# Side-chain recognition between a minibinder and a YybH family protein

The starting design was a 70-residue minibinder with an acidic N-terminus and a largely hydrophobic helix followed by β-strands. It had no reliably predicted position on its target, a YybH family protein from Bacillota. All structures and binding outcomes described here were computed, and none was measured.

Target sequence: MSNKQAIIDKILKNEKAINERWNAGDYFGFLDCYIDDVTFVDPGIPSMFQSREEVRKKMELKFPYKEFPIVKSEYSNEKVVVSDGEDMAVLTYNLHNYIQGKNGKVLPLPLWHTTEVYQLIQGEWRIIHNHWSFAQVPELMESVQAIFTELAKED

Starting binder: SDDDDDDDIEILRIFVFLFLGKNFTVELIKYKNDKGKIVTAFLYRAVDDPDKVLLVVKDDNGVTIVKRLN

The two are predicted to dock like this:
Amino acid sequence: MSNKQAIIDKILKNEKAINERWNAGDYFGFLDCYIDDVTFVDPGIPSMFQSREEVRKKMELKFPYKEFPIVKSEYSNEKVVVSDGEDMAVLTYNLHNYIQGKNGKVLPLPLWHTTEVYQLIQGEWRIIHNHWSFAQVPELMESVQAIFTELAKED
Amino acid sequence: SDDDDDDDIEILRIFVFLFLGKNFTVELIKYKNDKGKIVTAFLYRAVDDPDKVLLVVKDDNGVTIVKRLN
Repeated sequence: MSNKQAIIDKILKNEKAINERWNAGDYFGFLDCYIDDVTFVDPGIPSMFQSREEVRKKMELKFPYKEFPIVKSEYSNEKVVVSDGEDMAVLTYNLHNYIQGKNGKVLPLPLWHTTEVYQLIQGEWRIIHNHWSFAQVPELMESVQAIFTELAKED
Repeated sequence: SDDDDDDDIEILRIFVFLFLGKNFTVELIKYKNDKGKIVTAFLYRAVDDPDKVLLVVKDDNGVTIVKRLN
């Protein structure tokens, strides 16, 4: 196994383990991989966060994560690009989470895109940047855009 | 089915939170449109501002429209 392939395998294994911790109710475990001054963005924040502490504070917001436990995660398009110096890497993949609705029906959530930039720091692969977004769901995007537009109006 | 309506509402709640960072409750209601016809619509109420109420409904052309109800 090449050194780059060993790095690829480790980054993918760690990412999937972090998602398993999330699915088991550890909503803060993903922060373990972040540097203190990580940059982070997802659809629900107005601008890019500049620290792990900002990300942690967002996760303390009580939205109904516990009401929608993730029962299945599917990965696709996994790719890790490792620098020639083997000290930086970029992970990209799609994440398709499924929840169990109140009636027992398994429901797909929108497909995630993510980009995670890693740096090797003192022997550990740490995340220095993470960007999450959704793949387009045209019917939902229309509704979200209409709501956003109405909320932005004055008078 | 009627059970699907509850699942759809919960999905809509999570979508609005994920996309807009806004926590709304959502309920399904009957709404009399501009032509006097009773149609199904979604009533969104902001958790942090209960006076902020939005009605979300499809028009005759299938286009989503949103109205403030306060």

Each variant was made from the best design up to that point, called the baseline, and was compared with it.

## The binder's helix and strands

The first change examined was Phe19 to Ile in the binder's helix, and predicted binding was essentially unaffected. An aromatic ring gave way to a smaller, branched side chain that was still hydrophobic. Neither version could be placed reliably on the target, and the starting design remained the baseline.

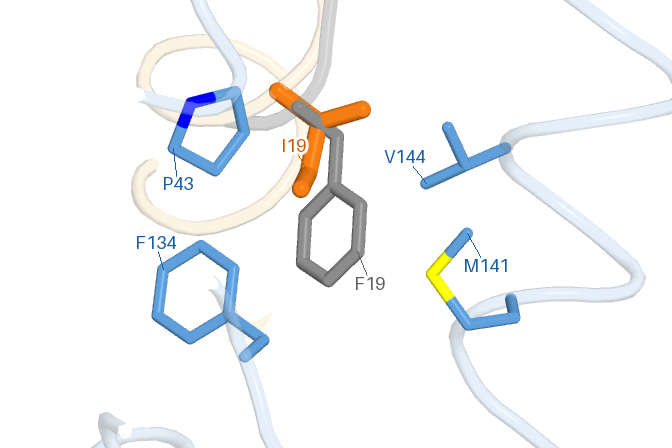
Binder Phe19 to Ile, with the old side chain in gray, the new one in orange and target Pro43, Phe134, Met141 and Val144 in blue. Throughout, dashed lines are the polar contacts of just the one model drawn; the text counts only contacts that most of the models share.

For the Glu10 to Asp variant, the result was a loss in predicted binding. The change kept the negative charge but shortened the side chain. Aspartate is less favorable in a helix than glutamate, which may have mattered, although no dependable contacts were available to support that reading.

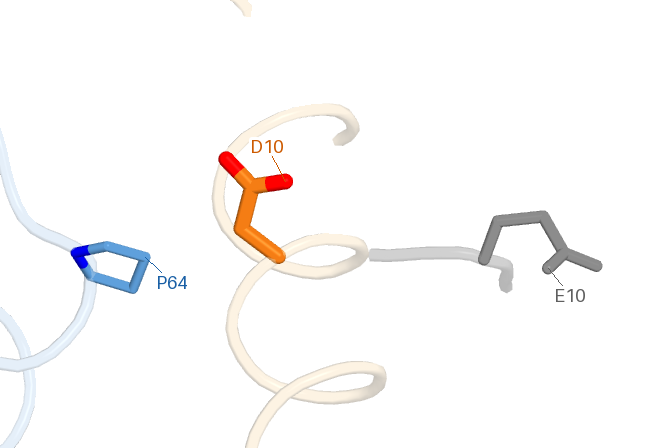
Binder Glu10 to Asp near target Pro64, with the old binder superimposed on the new pose.

Relative to the baseline, Val63 to Tyr weakened the modelled association. In the binder's fourth strand, a compact residue well suited to β-structure was replaced by a large phenolic ring. Docking was uncertain before and after, so the loss could not be traced to any target residue.

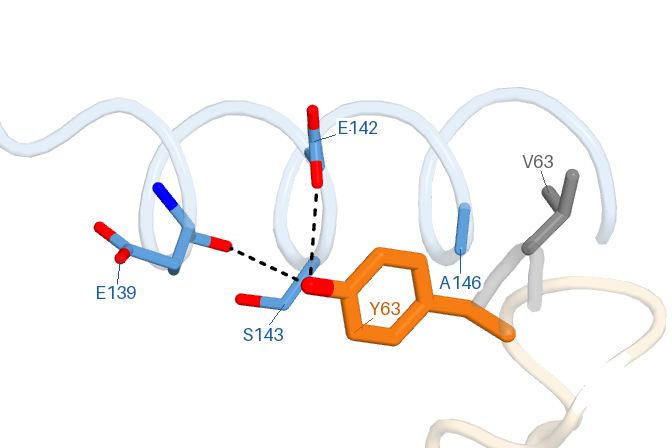
Binder Val63 to Tyr, shown with target Glu139, Glu142, Ser143 and Ala146.

Changing Ile14 to Trp rendered the binder less sticky toward the target in the prediction. This helix position stayed hydrophobic but grew much bulkier. The indole may have been hard to accommodate, though neither model was certain enough to show it.

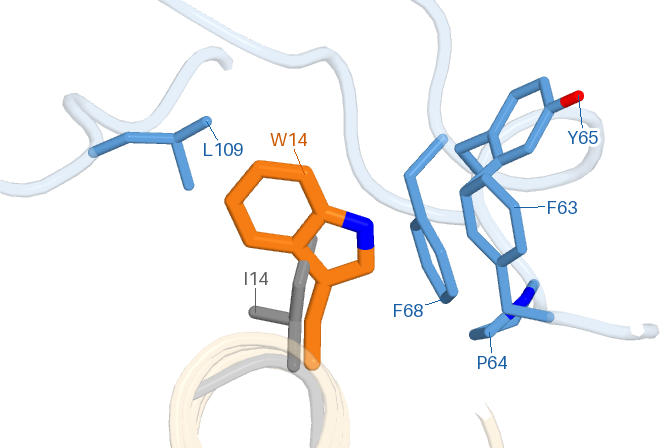
Binder Ile14 to Trp, with target Phe63, Pro64, Tyr65, Phe68 and Leu109.

Weaker binding was computed for Lys52 to Val. A binder loop lost a long, flexible, positively charged side chain and received a short nonpolar one. The complex remained poorly defined, leaving it unclear whether charge, reach or loop shape was responsible.

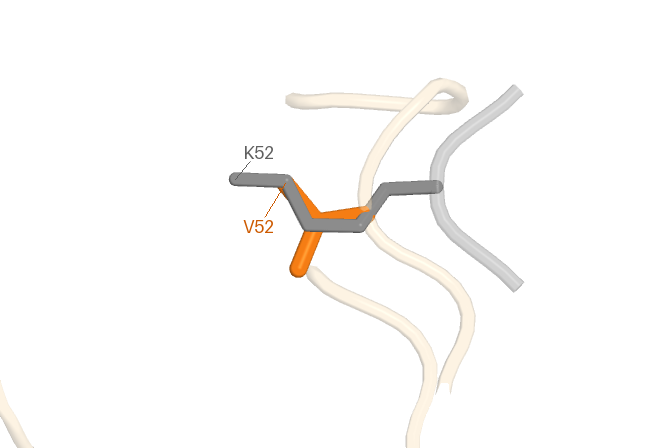
Binder Lys52 to Val, with the old binder overlaid on the new pose and no target residue near enough to draw.

Arg68 to Phe gave what was predicted to be a poorer binder than the baseline. The change removed a charge and several hydrogen-bond donors from the fourth strand. The aromatic surface offered in exchange did not settle the binder into a definite position.

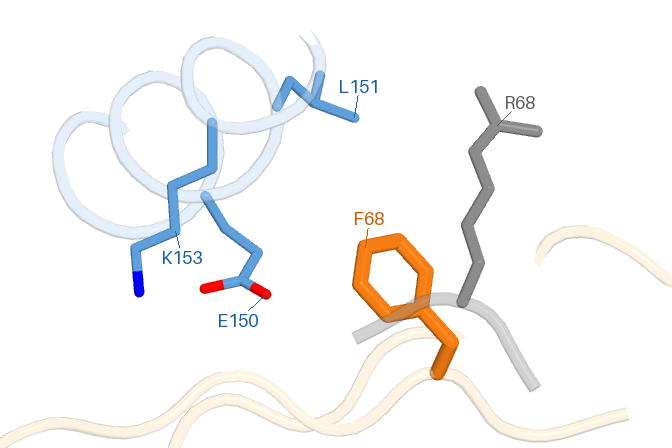
Binder Arg68 to Phe, alongside target Glu150, Leu151 and Lys153.

When Ile11 to Val was examined, modelled binding was about the same. The helix lost a single methylene group while keeping a branched, nonpolar side chain at this site. Placement on the target stayed ambiguous, and the change was not carried forward.

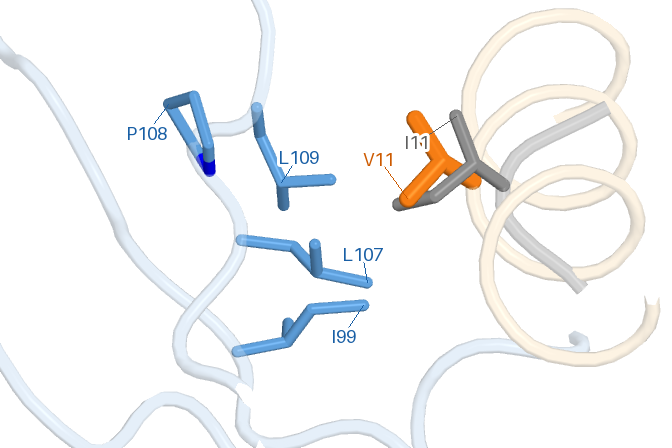
Binder Ile11 to Val, with target Ile99, Leu107, Pro108 and Leu109.

The Arg13 to His variant showed a loss in computed binding against the baseline. Histidine is shorter than arginine and mostly uncharged at neutral pH, so this helix position may have needed reach or positive charge. Neither model identified a partner with any confidence.

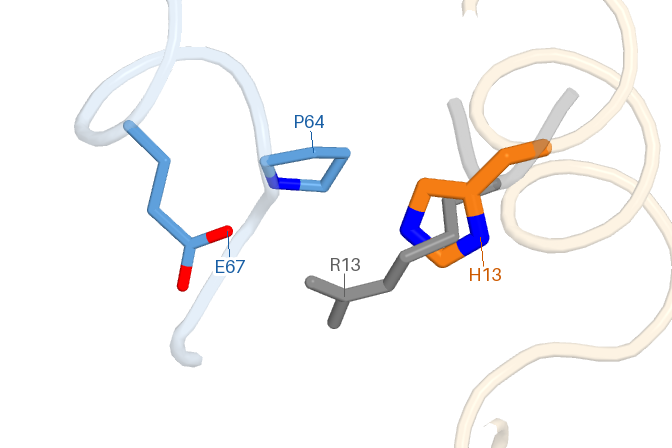
Binder Arg13 to His, shown with target Pro64 and Glu67.

Leu20 to Glu did not appreciably alter the predicted association. The leucine, at the end of the binder's helix, had no reliable contacts in the baseline, whereas the glutamate lay close to target Asp155. Neighboring negative charges would ordinarily repel, so this contact did not explain the even result. Leucine was retained.

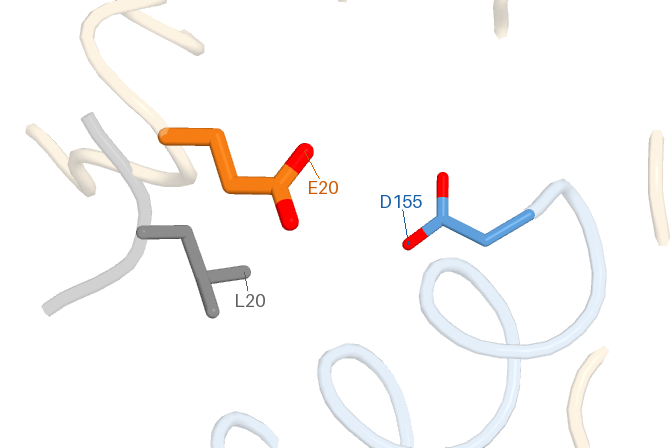
Binder Leu20 to Glu near target Asp155, with the old binder superimposed on the new pose.

Changing Leu12 to Arg made the binder less adherent to the target, as modelled. A charged group replaced a hydrophobic one in the middle of the helix, possibly removing surface useful for packing. Both versions lacked a trustworthy binding geometry against which to check this.

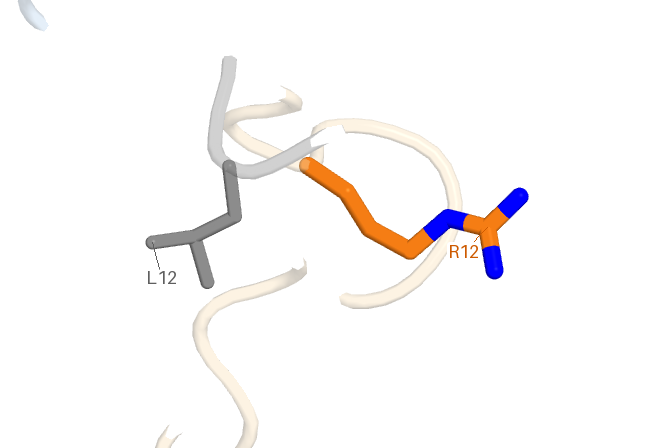
Binder Leu12 to Arg, with the old binder overlaid on the new pose and no target residue within drawing range.

The calculation for Phe17 to Met gave weaker binding. A rigid ring on the helix became a flexible thioether chain, but the binder's position was too uncertain for contacts to explain the loss. The starting design was still the baseline.

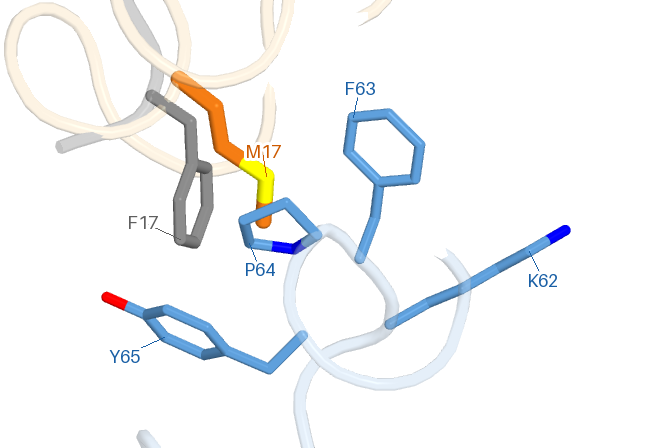
Binder Phe17 to Met, with target Lys62, Phe63, Pro64 and Tyr65.

## The second strand and the start of the helix

Tyr44 to Met gave a design expected to bind better than the baseline. The tyrosine version had no well-defined position, but the methionine, on the binder's second strand, rested against Ile147 in a target helix. A flexible, nonpolar chain plausibly fitted this aliphatic surface more readily than a rigid ring bearing a hydroxyl. This variant became the baseline.

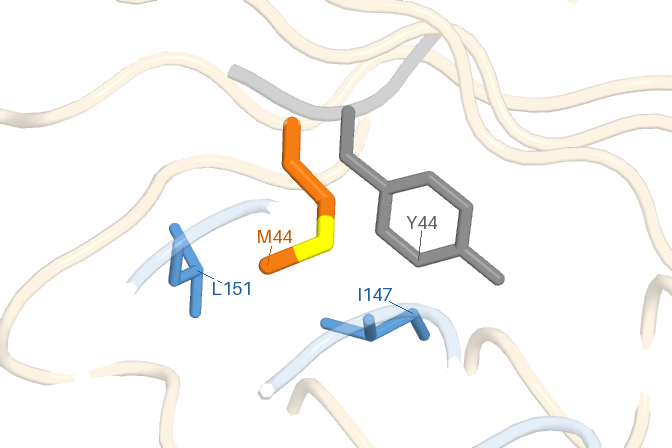
Binder Tyr44 to Met, shown with target Ile147 and Leu151.

Asp6 to Trp was examined on that background, and it enhanced predicted binding. The aspartate, early in the binder's helix, had made no persistent contact, whereas the tryptophan lay against target Lys102. An indole suits lysine because its broad face can cover the hydrocarbon part of the side chain.

Elsewhere, binder Ile11 met target Leu140, binder Leu12 met target Val144, and binder Arg13 formed a salt bridge with target Glu67. Binder Asp8 no longer sat near the like charge of target Glu139, while binder Phe15 and Phe17 lost contact with target Val144 and Glu67, respectively. The gain may therefore have reflected the seating of the whole helix as well as the new ring. Trp6 was carried forward with Met44.

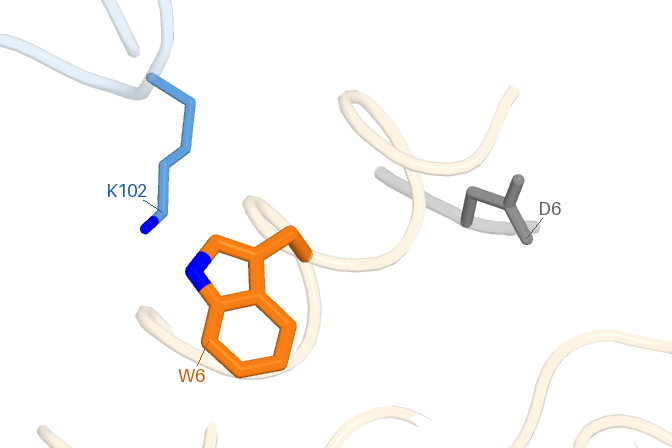
Binder Asp6 to Trp beside target Lys102, with the old binder superimposed on the new pose.

## The middle and end of the helix

Relative to this baseline, Leu20 to Tyr weakened the computed association. Both side chains touched target Val144 and Phe148, and the tyrosine added a hydrogen bond to target Gln145. Binder Val16 and Lys22 gained contacts with target Val144 and Leu151, respectively, but binder Phe15 parted from target Met141 and binder Leu18 from target Phe63. The larger ring apparently disturbed neighboring packing by more than its hydrogen bond repaid, and leucine was kept.

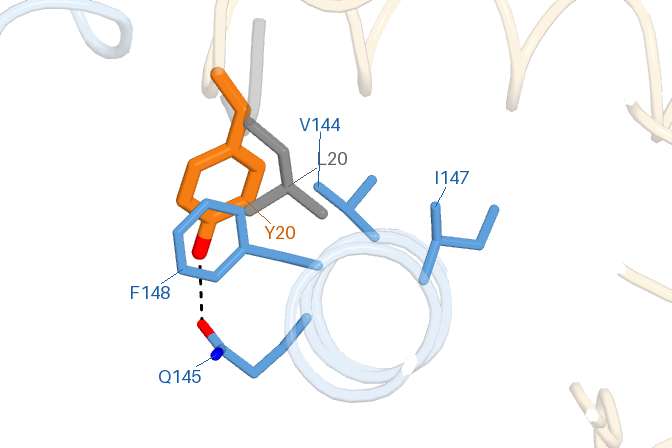
Binder Leu20 to Tyr, with target Val144, Gln145, Ile147 and Phe148.

Changing Arg13 to Phe left the binder far less sticky toward the target in the model. The arginine had both leaned on target Phe68 and paired with target Glu67; phenylalanine preserved only the contact with Phe68. The binder also shifted, with its Leu12 leaving target Leu140 and Val144 and its Val16 leaving target Ile147.

New contacts did not compensate, although binder Phe15 reached target Val144, binder Val56 reached target Ile147, and binder Lys58 hydrogen-bonded to target Ser143. Taken with the earlier histidine variant, the result suggested that a long, positively charged side chain here helped hold the helix in register. Arg13 stayed.

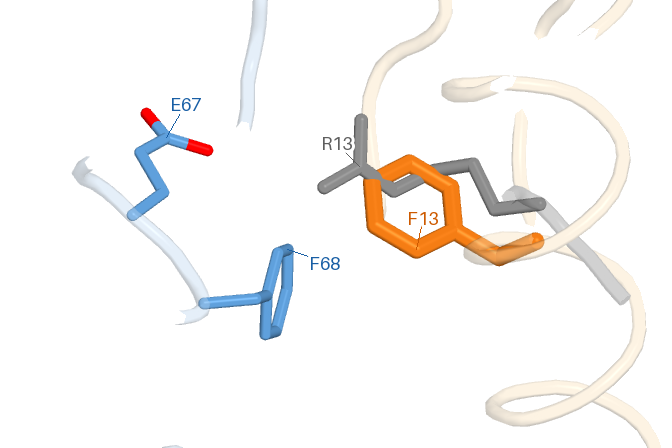
Binder Arg13 to Phe, shown with target Glu67 and Phe68.

Much tighter binding was computed for Phe19 to Val. The phenylalanine had contacted target Pro43, Phe134 and Met141, and the valine kept the first two while exchanging Met141 for Val144. Farther along the interface, binder Asp7 gained contacts with target Gly101 and Lys102, and binder Ile11 with target Ile99. Binder Leu12, Val16 and Leu18 lost contacts with target Val144, Ile147 and Phe63, respectively.

A smaller side chain may have let the helix settle more favorably along its length. The similar isoleucine had made little difference, but it is somewhat larger and was tested before Met44 and Trp6 were present, so size and background could not be separated. Val19 joined the baseline.

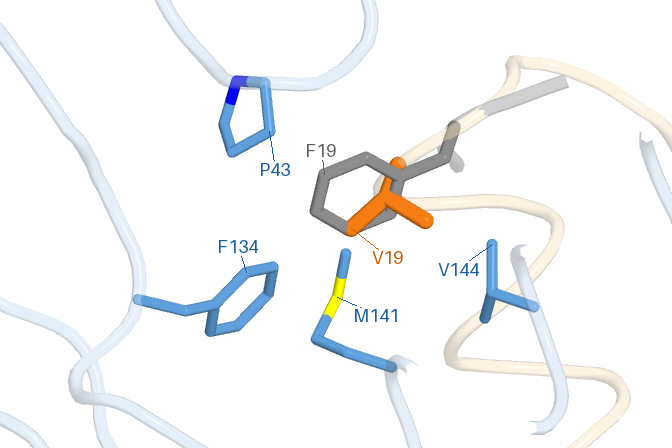
Binder Phe19 to Val, with target Pro43, Phe134, Met141 and Val144.

Phe17 to Val yielded a binder predicted to be on par with the baseline. The ring had covered target Phe63, Pro64 and Tyr65, and valine reached only the first two. Meanwhile, binder Asn23 gained a hydrogen bond to target Glu67 and binder Phe24 met target Leu151, perhaps offsetting the loss. An aromatic ring thus seemed dispensable in this setting, although flexible methionine had fared worse in the starting design. The baseline kept Phe17.

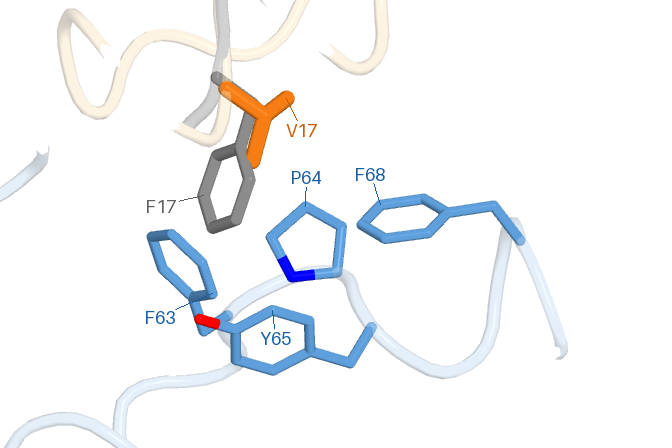
Binder Phe17 to Val, with target Phe63, Pro64, Tyr65 and Phe68.

## The assembled interface

The best design combined Asp6 to Trp, Phe19 to Val and Tyr44 to Met. It was predicted to bind far better than the starting design, and its interface was modelled with confidence.

Final binder: SDDDDWDDIEILRIFVFLVLGKNFTVELIKYKNDKGKIVTAFLMRAVDDPDKVLLVVKDDNGVTIVKRLN

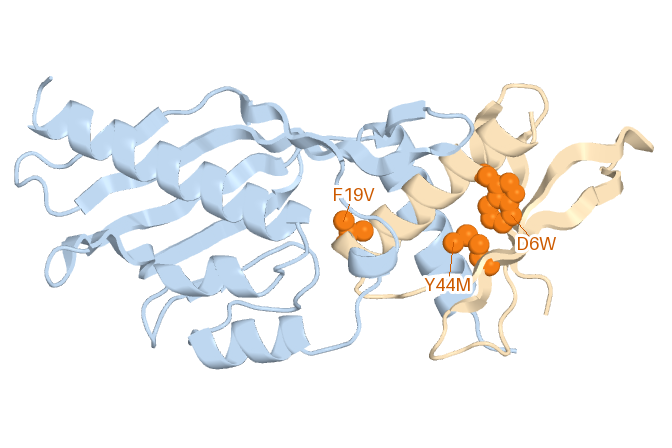
The whole final complex, with the target in pale blue, the binder in pale orange and the changed side chains Trp6, Val19 and Met44 as orange spheres.

The predictions favored a hydrophobic helix at the center of the interface. Binder Ile11 and Ile14 shared target Ile99, binder Phe15, Leu18 and Val19 gathered around target Phe134, and binder Phe17 covered target Phe63 to Tyr65. Binder Leu18 also made a backbone hydrogen bond with target Gly44. Beside this patch, binder Leu12, Phe24, Met44, Leu54 and Val66 converged on target Ile147.

Around that core, the models favored polar partners. Binder Asp4 and Asp7 paired with target Lys105, binder Arg13 with target Glu67, and binder Arg68 with target Asp155, while binder Lys52 hydrogen-bonded to the backbone of target Leu151. In hindsight, these roles offered a plausible reason for the early losses at binder positions 13, 52 and 68.

For a binder to this target, the predictions therefore favored a small hydrophobic side chain at position 19, a flexible nonpolar one at 44, a broad aromatic one at 6, and long, positively charged ones at 13, 52 and 68. They disfavored bulkier rings at 14, 20 and 63, arginine at 12, aspartate at 10 and methionine at 17. Above all, they argued against trading the salt bridge of binder Arg13 for hydrophobic contact alone.